Designing a minibinder for a Paracoccus glycosyltransferase 61 protein

The target is a glycosyltransferase 61 catalytic domain-containing protein from Paracoccus.

Target sequence: MFHPTQLWLSQQLDSVRNTLKRPVVYRGYPQPVPESESRTVVCRPALFDPDHLSRVTKCGFGKTLPRLIDIMNATSYVEAPLTTYDLGEATVIGGTIFTRTGRFRLSHLVECRLRDTLSAVPVQDEIILVNSMQGLRYFGHWLSDDVSAFEAYRGDPRVRSLPLPAWGDVAPYLDLFGQDWNQQMVMRTRSLRIARDLGFSARKADRYRSLRQRLRARMGTAGGTGKVVFLKRGPSGARREIVNTSELEQRLADAGVTIVQAEGGKDFIHALLDATVIITVEGSQDRHALYALRDGGGMLTLAPPDRFYIATHEWARNLDMRSGIVIGTVAEGGFVIDPDEVLRMIDRLLALSENREAV

Starting binder, the first template: DDDDDFDDDDDFDFSNPRLALLFLRRVKRHLLEEFDDDDDDFDDDSVRFLLRFFSDLQRKFGHDDHDIRREFRDIFRIIRRILRR

Here is the predicted structure of the unmutated complex.
């Protein structure tokens, strides 16, 4: 097993060689091992008006509208369980993994410094690394996927993480979830396993339920701010804007919807906690809502027609939540959301959620 | 045991003076940027490994190039300062 300083120096030479047309070659990951067999699970379809599908002008992330419609209408899906990759004897230096058979890239964003290699790093018998590339890049993916991967190994002393970005909400969520992440820039092990929980499965839903339960126990007596909550984007949000925001918010407020604008922190969770319906624009802020929404509650997604995507629906169905989708209409400067369509969807979601609770 | 793994690789062939100079300047930049007067304790064996690496590299590929010699001199000065802590 090579010394970490030696490997770091080799990386610097490789960077210089890449300037001279000698690019670094990374190995593809081995065949993943699932934690369980992939079963077909029953789920609820999304609530939406099929006539509104004609509003969609473009789908996000390379998806096609027929595929998204299939997912929205589906009453079952095939699980994608947590997977592991066994890399054997390894040295991890930031986002690069060195093994006897070559090097693997975990993340290009975690850069190891020379000084980080000048500490004594003991060789551990086994490490379980719970980072994903997206979870090291985006807080929302960390919150949804990497937190779940850690939960699968909760209490296991072999678990390690690369240093996380300086996201302000990491510490509050770790406290609420009762997770103690052991972050290290440099690792040496006789057996490296990488665990990734990027898909949807019944076991991932169970991990989410445990996280949601523990979060509530640690929040104490703090309640939410309303039964129906509209979580609006902060000032730093994406340029895809609801052009009739003032009309929409006024109509929602007149109907008793609580309007919340938050940039993070425990106050964000407190504002949403145990709402029966949470309304969001499709995006990463919905990950906070999935922890805060009441059991059996409803997610109401305001979907941009020119970057149509349904990630919130897929998360909601995995957690046995209701999912409603209101598709906007393209307009100059963004898209329009019809407040009457939102109000009707709120009524549908409330009716379904409250009837379940009465039983 | 780990020292032997560098011997037969093409990774540190300094026969190309441009490659040598770019590498030394890259490492020197990291040394200057990452280490200051108020540095933490480092593992002495690891810092001595770093010193030995550059000593061996200079001995094996010590070019008559003035710029390359200067970069080695600067690197050794910084590493020895780190060791004094």
């Amino acid at each position: 097993m090579f010394h970490p300083t030696q490997l770091w120096l080799s990386q610097q030479l490789d960077s210089v060689r890449n300037t001279l047309k000698r690019p670094v070659v990374y190995r593809g990951y081995p065949q993943p091992v699932p934690e369980s067999e992939s079963r077909t699970v029953v789920c609820r379809p999304a609530l939406f008006d099929p006539d509104h599908l004609s509003r969609v002008t473009k789908c996000g992330f390379g998806k096609t509208l027929p595929r998204l419609i299939d997912i929205m209408n589906a009453t079952s899906y095939v699980e994608a369980p947590l997977t592991t990759y066994d890399l054997g004897e390894a040295t991890v230096i930031g986002g690069t993994i060195f093994t006897r058979t070559g090097r693997f890239r975990l993340s290009h964003l975690v850069e190891c410094r020379l000084r980080d290699t000048l500490s004594a790093v003991p060789v551990q018998d086994e490490i379980i690394l719970v980072n994903s590339m997206q979870g090291l890049r985006y807080f929302g993916h960390w919150l949804s996927d990497d937190v779940s991967a850690f939960e699968a190994y909760r209490g296991d002393p072999r678990v390690r993480s690369l240093p996380l970005p300086a996201w302000g909400d990491v510490a509050p969520y770790l406290d609420l979830f009762g997770q103690d992440w052991n972050q290290q820039m440099v690792m040496r092990t006789r057996s490296l396993r990488i665990a990734r929980d990027l898909g949807f499965s019944a076991r991932k839903a169970d991990r989410y339920r445990s996280l949601r339960q523990r979060l509530r126990a640690r929040m104490g007596t703090a309640g939410g701010t309303g039964k129906v909550v509209f979580l609006k984007r902060g000032p730093s949000g994406a340029r895809r804007e609801i052009v009739n925001t003032s009309e929409l918010e006024q109509r929602l407020a007149d109907a008793g919807v609580t309007i919340v604008q938050a940039e993070g922190g425990k106050d964000f969770i407190h504002a949403l906690l145990d709402a029966t319906v949470i309304i969001t624009v499709e995006g990463s802020q919905d990950r906070h809502a999935l922890y805060a929404l009441r059991d059996g509650g409803g997610m109401l997604t305001l979907a941009p027609p020119d970057r149509f995507y349904i990630a919130t629906h897929e998360w909601a169905r995995n957690l046995d939540m209701r999912s409603g989708i209101v598709i906007g209409t393209v307009a100059e400067g963004g898209f329009v959301i019809d407040p009457d369509e939102v109000l009707r969807m709120i009524d549908r979601l409330l009716a379904l959620s409250e009837n379940r609770e009465a039983v | 045991d780990d020292d032997d793994d560098f011997d037969d690789d093409d990774d540190f062939d300094f026969s190309n003076p441009r490659l040598a100079l770019l590498f030394l300047r890259r490492v020197k930049r990291h040394l200057l940027e990452e280490f200051d007067d108020d540095d933490d304790d480092f593992d002495d064996d690891s810092v001595r490994f770093l010193l030995r690496f550059f000593s061996d590299l200079q001995r094996k590929f010590g070019h008559d190039d003035h710029d390359i010699r200067r970069e080695f001199r600067d690197i050794f000065r910084i590493i020895r300062r780190i060791l004094r802590r």

None of these binders has been made or assayed; all structures and binding effects are computed predictions.

In round 1, the binder mutations E34V, F42W and D43L seem, by prediction, to leave affinity intact. E34, in helix 1, hydrogen bonds to the backbone of target L114 and R115. Valine cannot, but packs against both and reaches target L118. In the following loop, W42 preserves the packing on target R115 and L118, while L43 keeps a hydrogen bond to L118 that needs only backbone atoms. The template is unchanged.

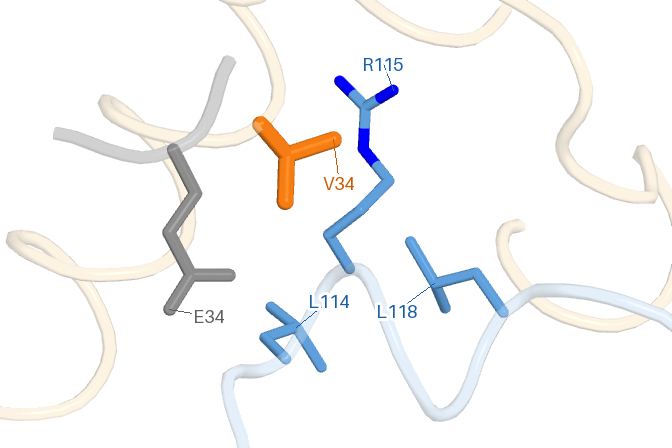
E34V beside target L114, R115 and L118, with the old side chain gray, the new one orange and target residues blue. These views use one predicted model apiece and draw its polar contacts as dashes; the text counts only contacts that most of the models share.

With D2L, L22Y and F42D in place in round 2, the target is predicted to be engaged far worse than by the template. Position 2 makes no steady contact, and Y22 still rests on target V16. D42 trades aromatic packing on target R115 and L118 for a salt bridge to R115. An exposed ion pair probably cannot replace that nonpolar cover, although the other mutations may contribute. All are discarded.

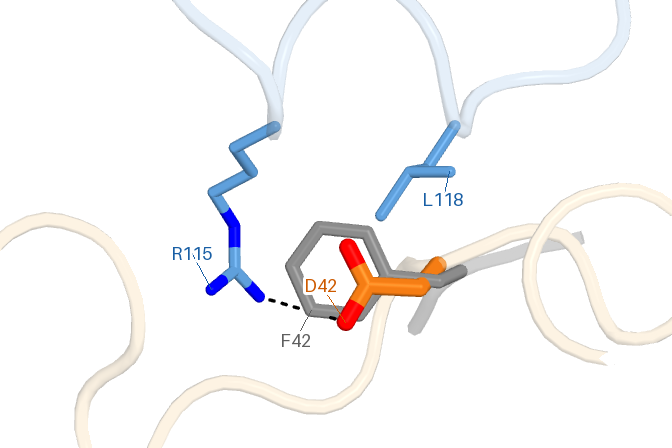
F42D with target R115 and L118.

For predicted binding, the round 3 combination of L19Q, F49L and L50M is detrimental. In helix 1, L19 covers target L13, V16 and L20, whereas polar glutamine retains only L20. In helix 2, L49 exchanges target T5 for H3, and M50 exchanges target L9 for L118. The pose shifts, and weaker coverage of the target's hydrophobic helix face is a plausible cause. The template stays.

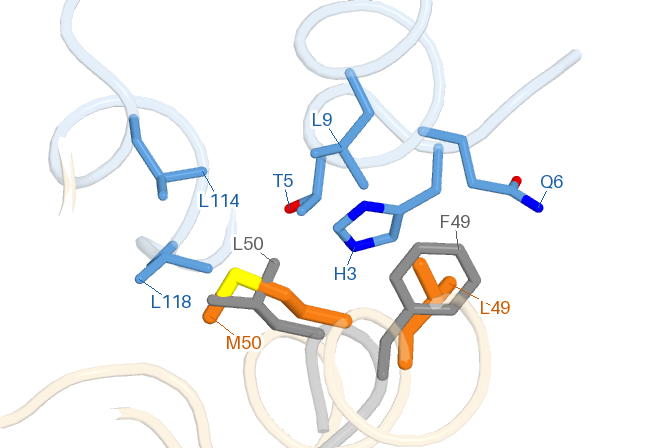
L50M and F49L among target H3, T5, Q6, L9, L114 and L118.

If F6M, L31M and L50D are engineered into the binder in round 4, the target is expected to find it a much looser partner. Position 6 has no steady contact either way, and M31 still meets target L114. L50 nestles against target T5, L9 and L114, which aspartate only grazes. A charge in this largely nonpolar site is the likeliest problem, and the variant is dropped.

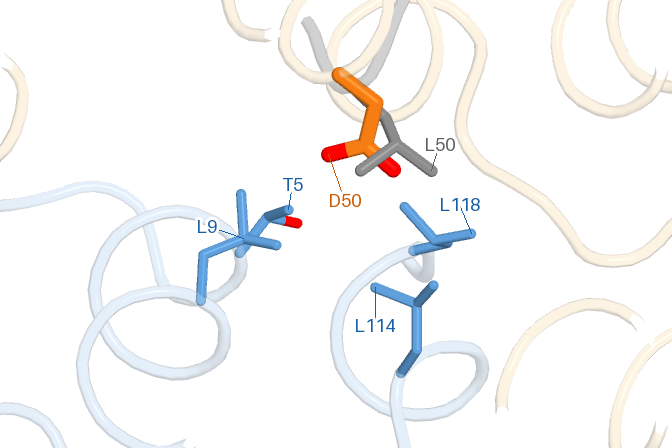
L50D with target T5, L9, L114 and L118.

Round 5 tests D2T, L31K and F49V, and modelled engagement falls far below the template's. T2 remains free, and V49 leaves target T5 and Q6 for H3. Lysine at 31 abandons target L114, and nearby binder E34 loses its hydrogen bond to that residue. This suggests that L114 needs a nonpolar partner, though K31 is not tested alone. Nothing is kept.

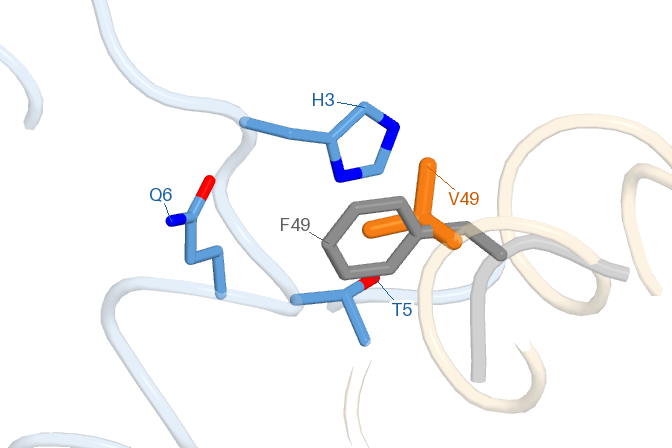
F49V near target H3, T5 and Q6.

In round 6, D11R, R18E and F49M appear to leave predicted affinity intact. In the N-terminal loop, D11 forms a salt bridge with target R17 but lies near the like charge of target D14. Arginine removes both the attraction and the repulsion, which may cancel, and keeps the backbone hydrogen bond to R17. E18 gives up only a glancing touch on target L20, and M49 packs on target H3 and Q6. The template stands.

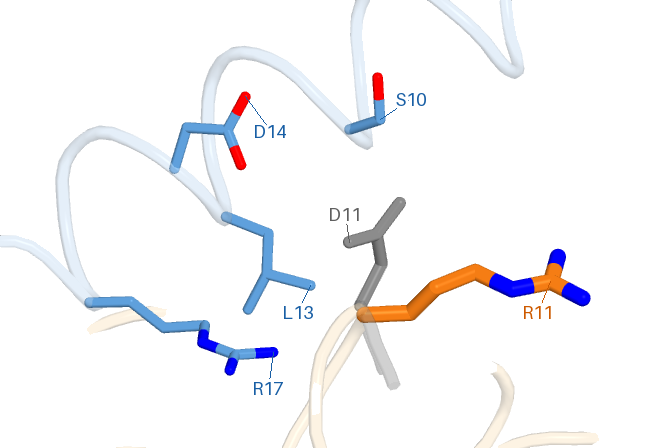
D11R with target S10, L13, D14 and R17.

With D1W, D8G and L31M in round 7, the target is engaged better than by the template, according to the prediction. W1 makes no steady contact, G8 merely brushes target Q6, and M31 packs on target L114 as leucine does. Binder V27 gains target W8, but V47 loses target L118 and L50 loses target T5. These contacts do not explain the improvement or single out a mutation. All three enter the new template.

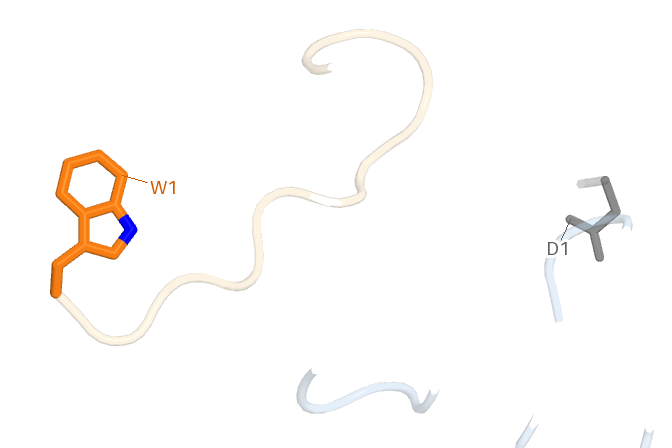
D1W, with the old binder overlaid on the new pose and no target residue close enough to draw.

For computed binding, round 8's D4S, G8Y and F12V are neutral. S4 and Y8 lose only faint contacts, but V12 gives up the phenylalanine's packing on target L9, S10 and L13. Meanwhile binder W1 settles on target F2 and L7, so the N-terminal loop may compensate by finding another aromatic foothold. The template is retained.

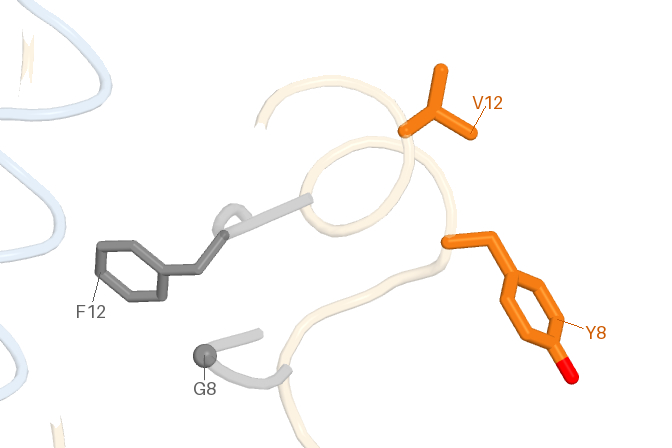
F12V and G8Y, with the old binder overlaid on the new pose and no target residue close enough to draw.

If F23M, D39N and D41N are introduced in round 9, the target should find the binder an unchanged partner in the model. In helix 1, M23 covers target L9, Q12 and L13 just as phenylalanine does, suggesting that nonpolar bulk suffices without a ring. The loop aspartates only skim target R115 and S119, and the asparagines make no steady contact. None is adopted.

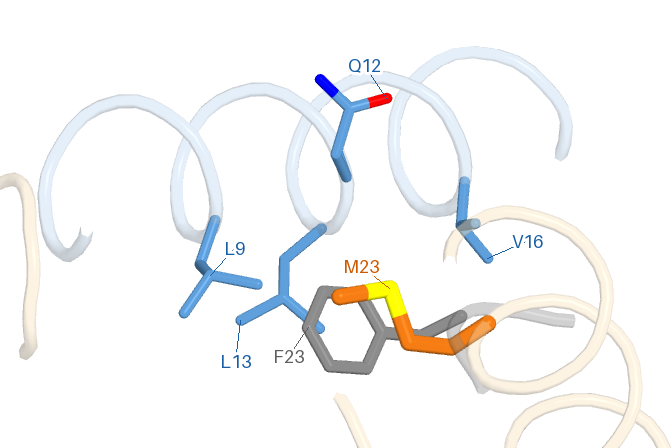
F23M against target L9, Q12, L13 and V16.

Round 10 brings D4K, S15T and F49H, with predicted engagement comparable to the template's. Neither K4 nor T15 holds the target. H49 keeps target H3 but releases T5 and Q6, while binder L50 regains T5. Position 49 thus looks more forgiving than its contacts imply. The template carries on.

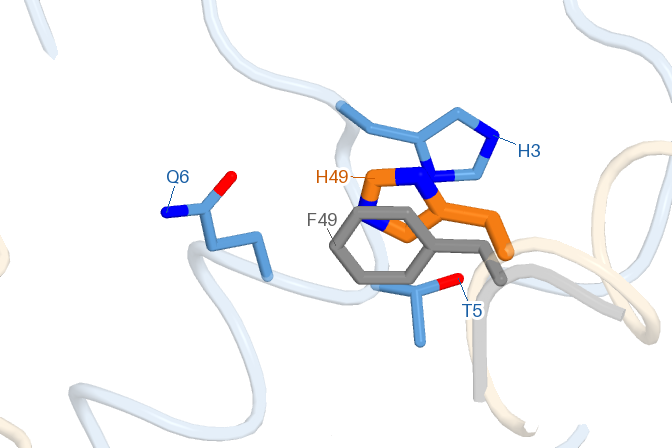
F49H near target H3, T5 and Q6.

In round 11, L19R, F42Y and F54Y seem to diminish predicted affinity. R19 leaves target L13 and V16 for L20, echoing the glutamine of round 3. Y42 preserves its packing, although binder E34 and D40 lose interactions with target R115. In helix 2, Y54 scarcely reaches target L9. Adding polarity at 19 and 54, opposite nonpolar residues, probably accounts for the decline, and the set is rejected.

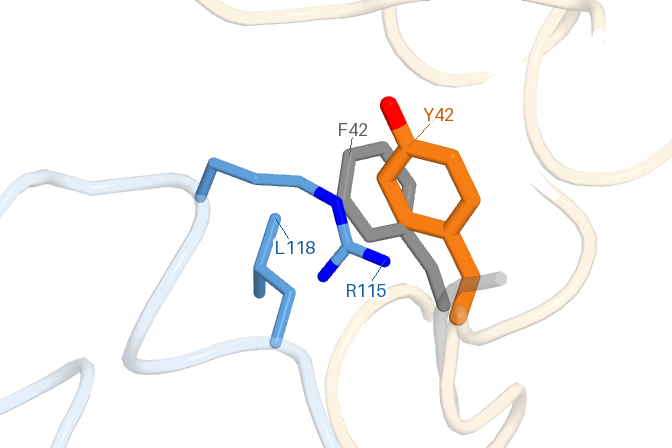
F42Y with target R115 and L118.

With F6W, R18I and F49S in round 12, the target is predicted to be engaged as well as by the template. F6 lies on target F2 and F98, and the larger tryptophan adds L7 and R103. I18 makes no steady contact, and S49 loses target H3, T5 and Q6 altogether. Either the gain offsets the loss or neither site matters greatly. The template remains.

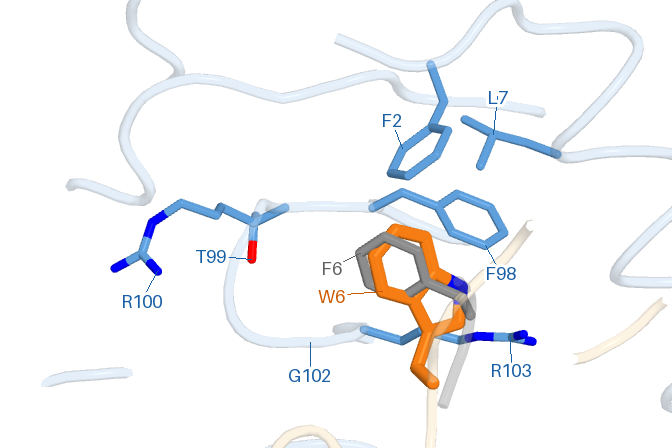
F6W among target F2, L7, F98, T99, R100, G102 and R103.

For modelled binding, F12W, E34F and D39S in round 13 are detrimental. W12 keeps the same target partners, and S39 still only grazes target R115. F34 replaces hydrogen bonding with packing on target L114, R115 and L118, and binder F35 loses all of these residues. Valine at 34 also forfeits the hydrogen bonds, without a net penalty in round 1, but spares the contact between F35 and L118. Crowding by the larger ring is therefore a reasonable inference. The mutations are set aside.

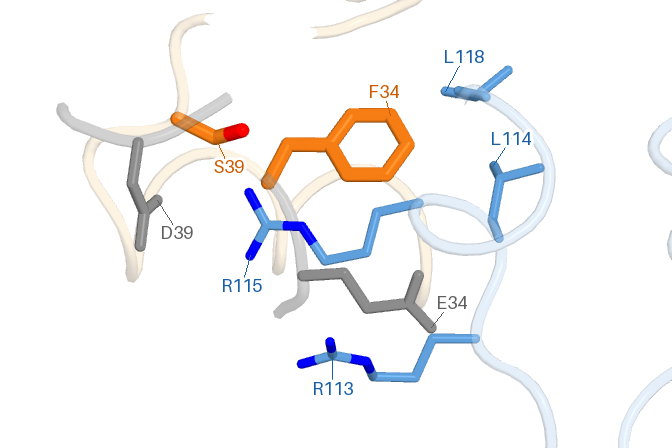
E34F and D39S with target R113, L114, R115 and L118.

If N16D, H30K and F54I are built in for round 14, the target is expected to find the binder a tighter partner. Loop residue 16, previously free, forms a salt bridge with target R22. K30, in helix 1, keeps the histidine's packing on target W8 and adds a salt bridge to target E111, while I54 maintains contact with target L9. Pairing charges while preserving nonpolar packing may be what helps, though no mutation is isolated. This variant becomes the template.

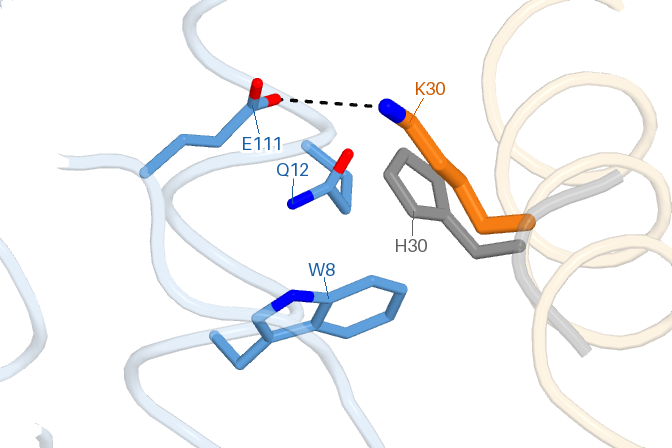
H30K with target W8, Q12 and E111.

Round 15 combines D9N, F49H and R80E, and computed engagement is comparable to the template's. Position 9 and helix 3 position 80 make no steady target contact before or after. H49 holds target H3 but loses Q6, and binder L50 gains target L9. The template is left as it is.

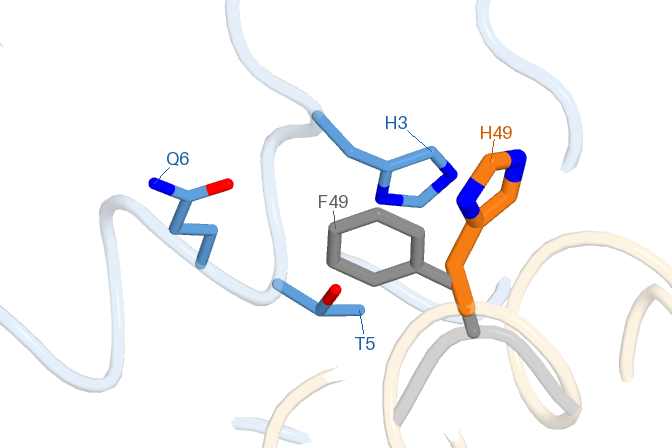
F49H beside target H3, T5 and Q6.

In round 16, D9N, F14L and F49H seem to leave predicted affinity intact. N9 and H49 behave as before, and loop residue L14 takes over the phenylalanine's packing on target L13, a job an aliphatic side chain can apparently do. The template is again retained.

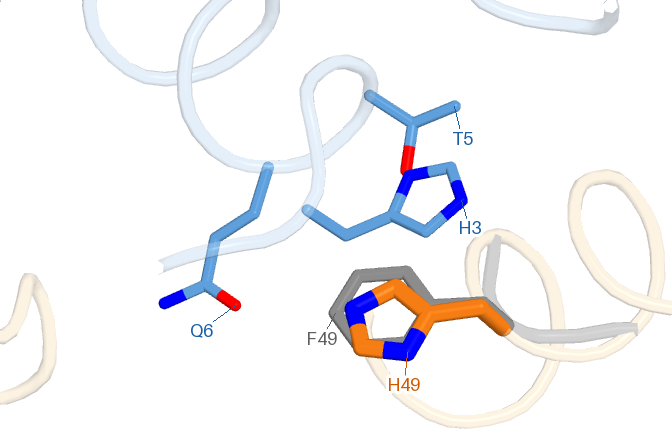
F49H with target H3, T5 and Q6.

The best design overall is that of round 14, carrying D1W, D8G, N16D, H30K, L31M and F54I. It has a confidently modelled interface and is predicted to bind better than the starting design.

Final sequence: WDDDDFDGDDDFDFSDPRLALLFLRRVKRKMLEEFDDDDDDFDDDSVRFLLRFISDLQRKFGHDDHDIRREFRDIFRIIRRILRR

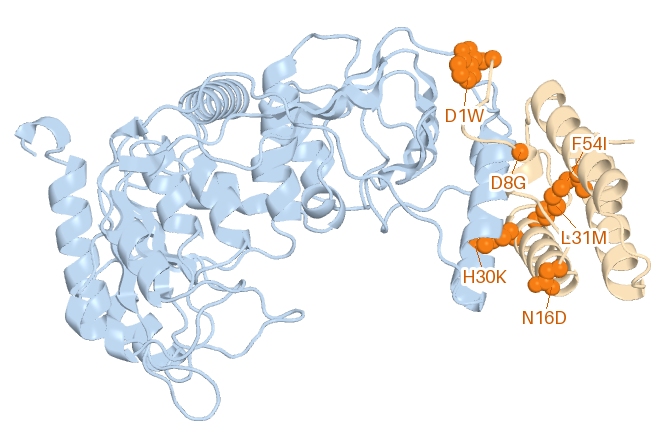
The final complex, with the target pale blue, the binder pale orange and side chains that differ from the start as orange spheres.

The predictions favor nonpolar cover for two parts of this target. On the helix bearing target L9, L13 and V16, they favor leucine at binder position 19, phenylalanine or methionine at 23, and isoleucine or phenylalanine at 54. Around target L114 and L118, they favor methionine or leucine at 31, phenylalanine at 35, an aromatic ring at 42, and leucine at 50. Glutamate at 34 and the main chain at 43 supply hydrogen bonds to the target backbone. Charge appears useful where it adds to this packing, as with aspartate at 16 facing target R22 and lysine at 30 facing target E111.

Position 49 and much of the N-terminal loop appear permissive. The predictions disfavor polar or charged replacements at 19, 31, 50 and 54, a bulky ring at 34, and exchanging the ring at 42 for a salt bridge. Because every round combines mutations, each of these preferences remains an inference.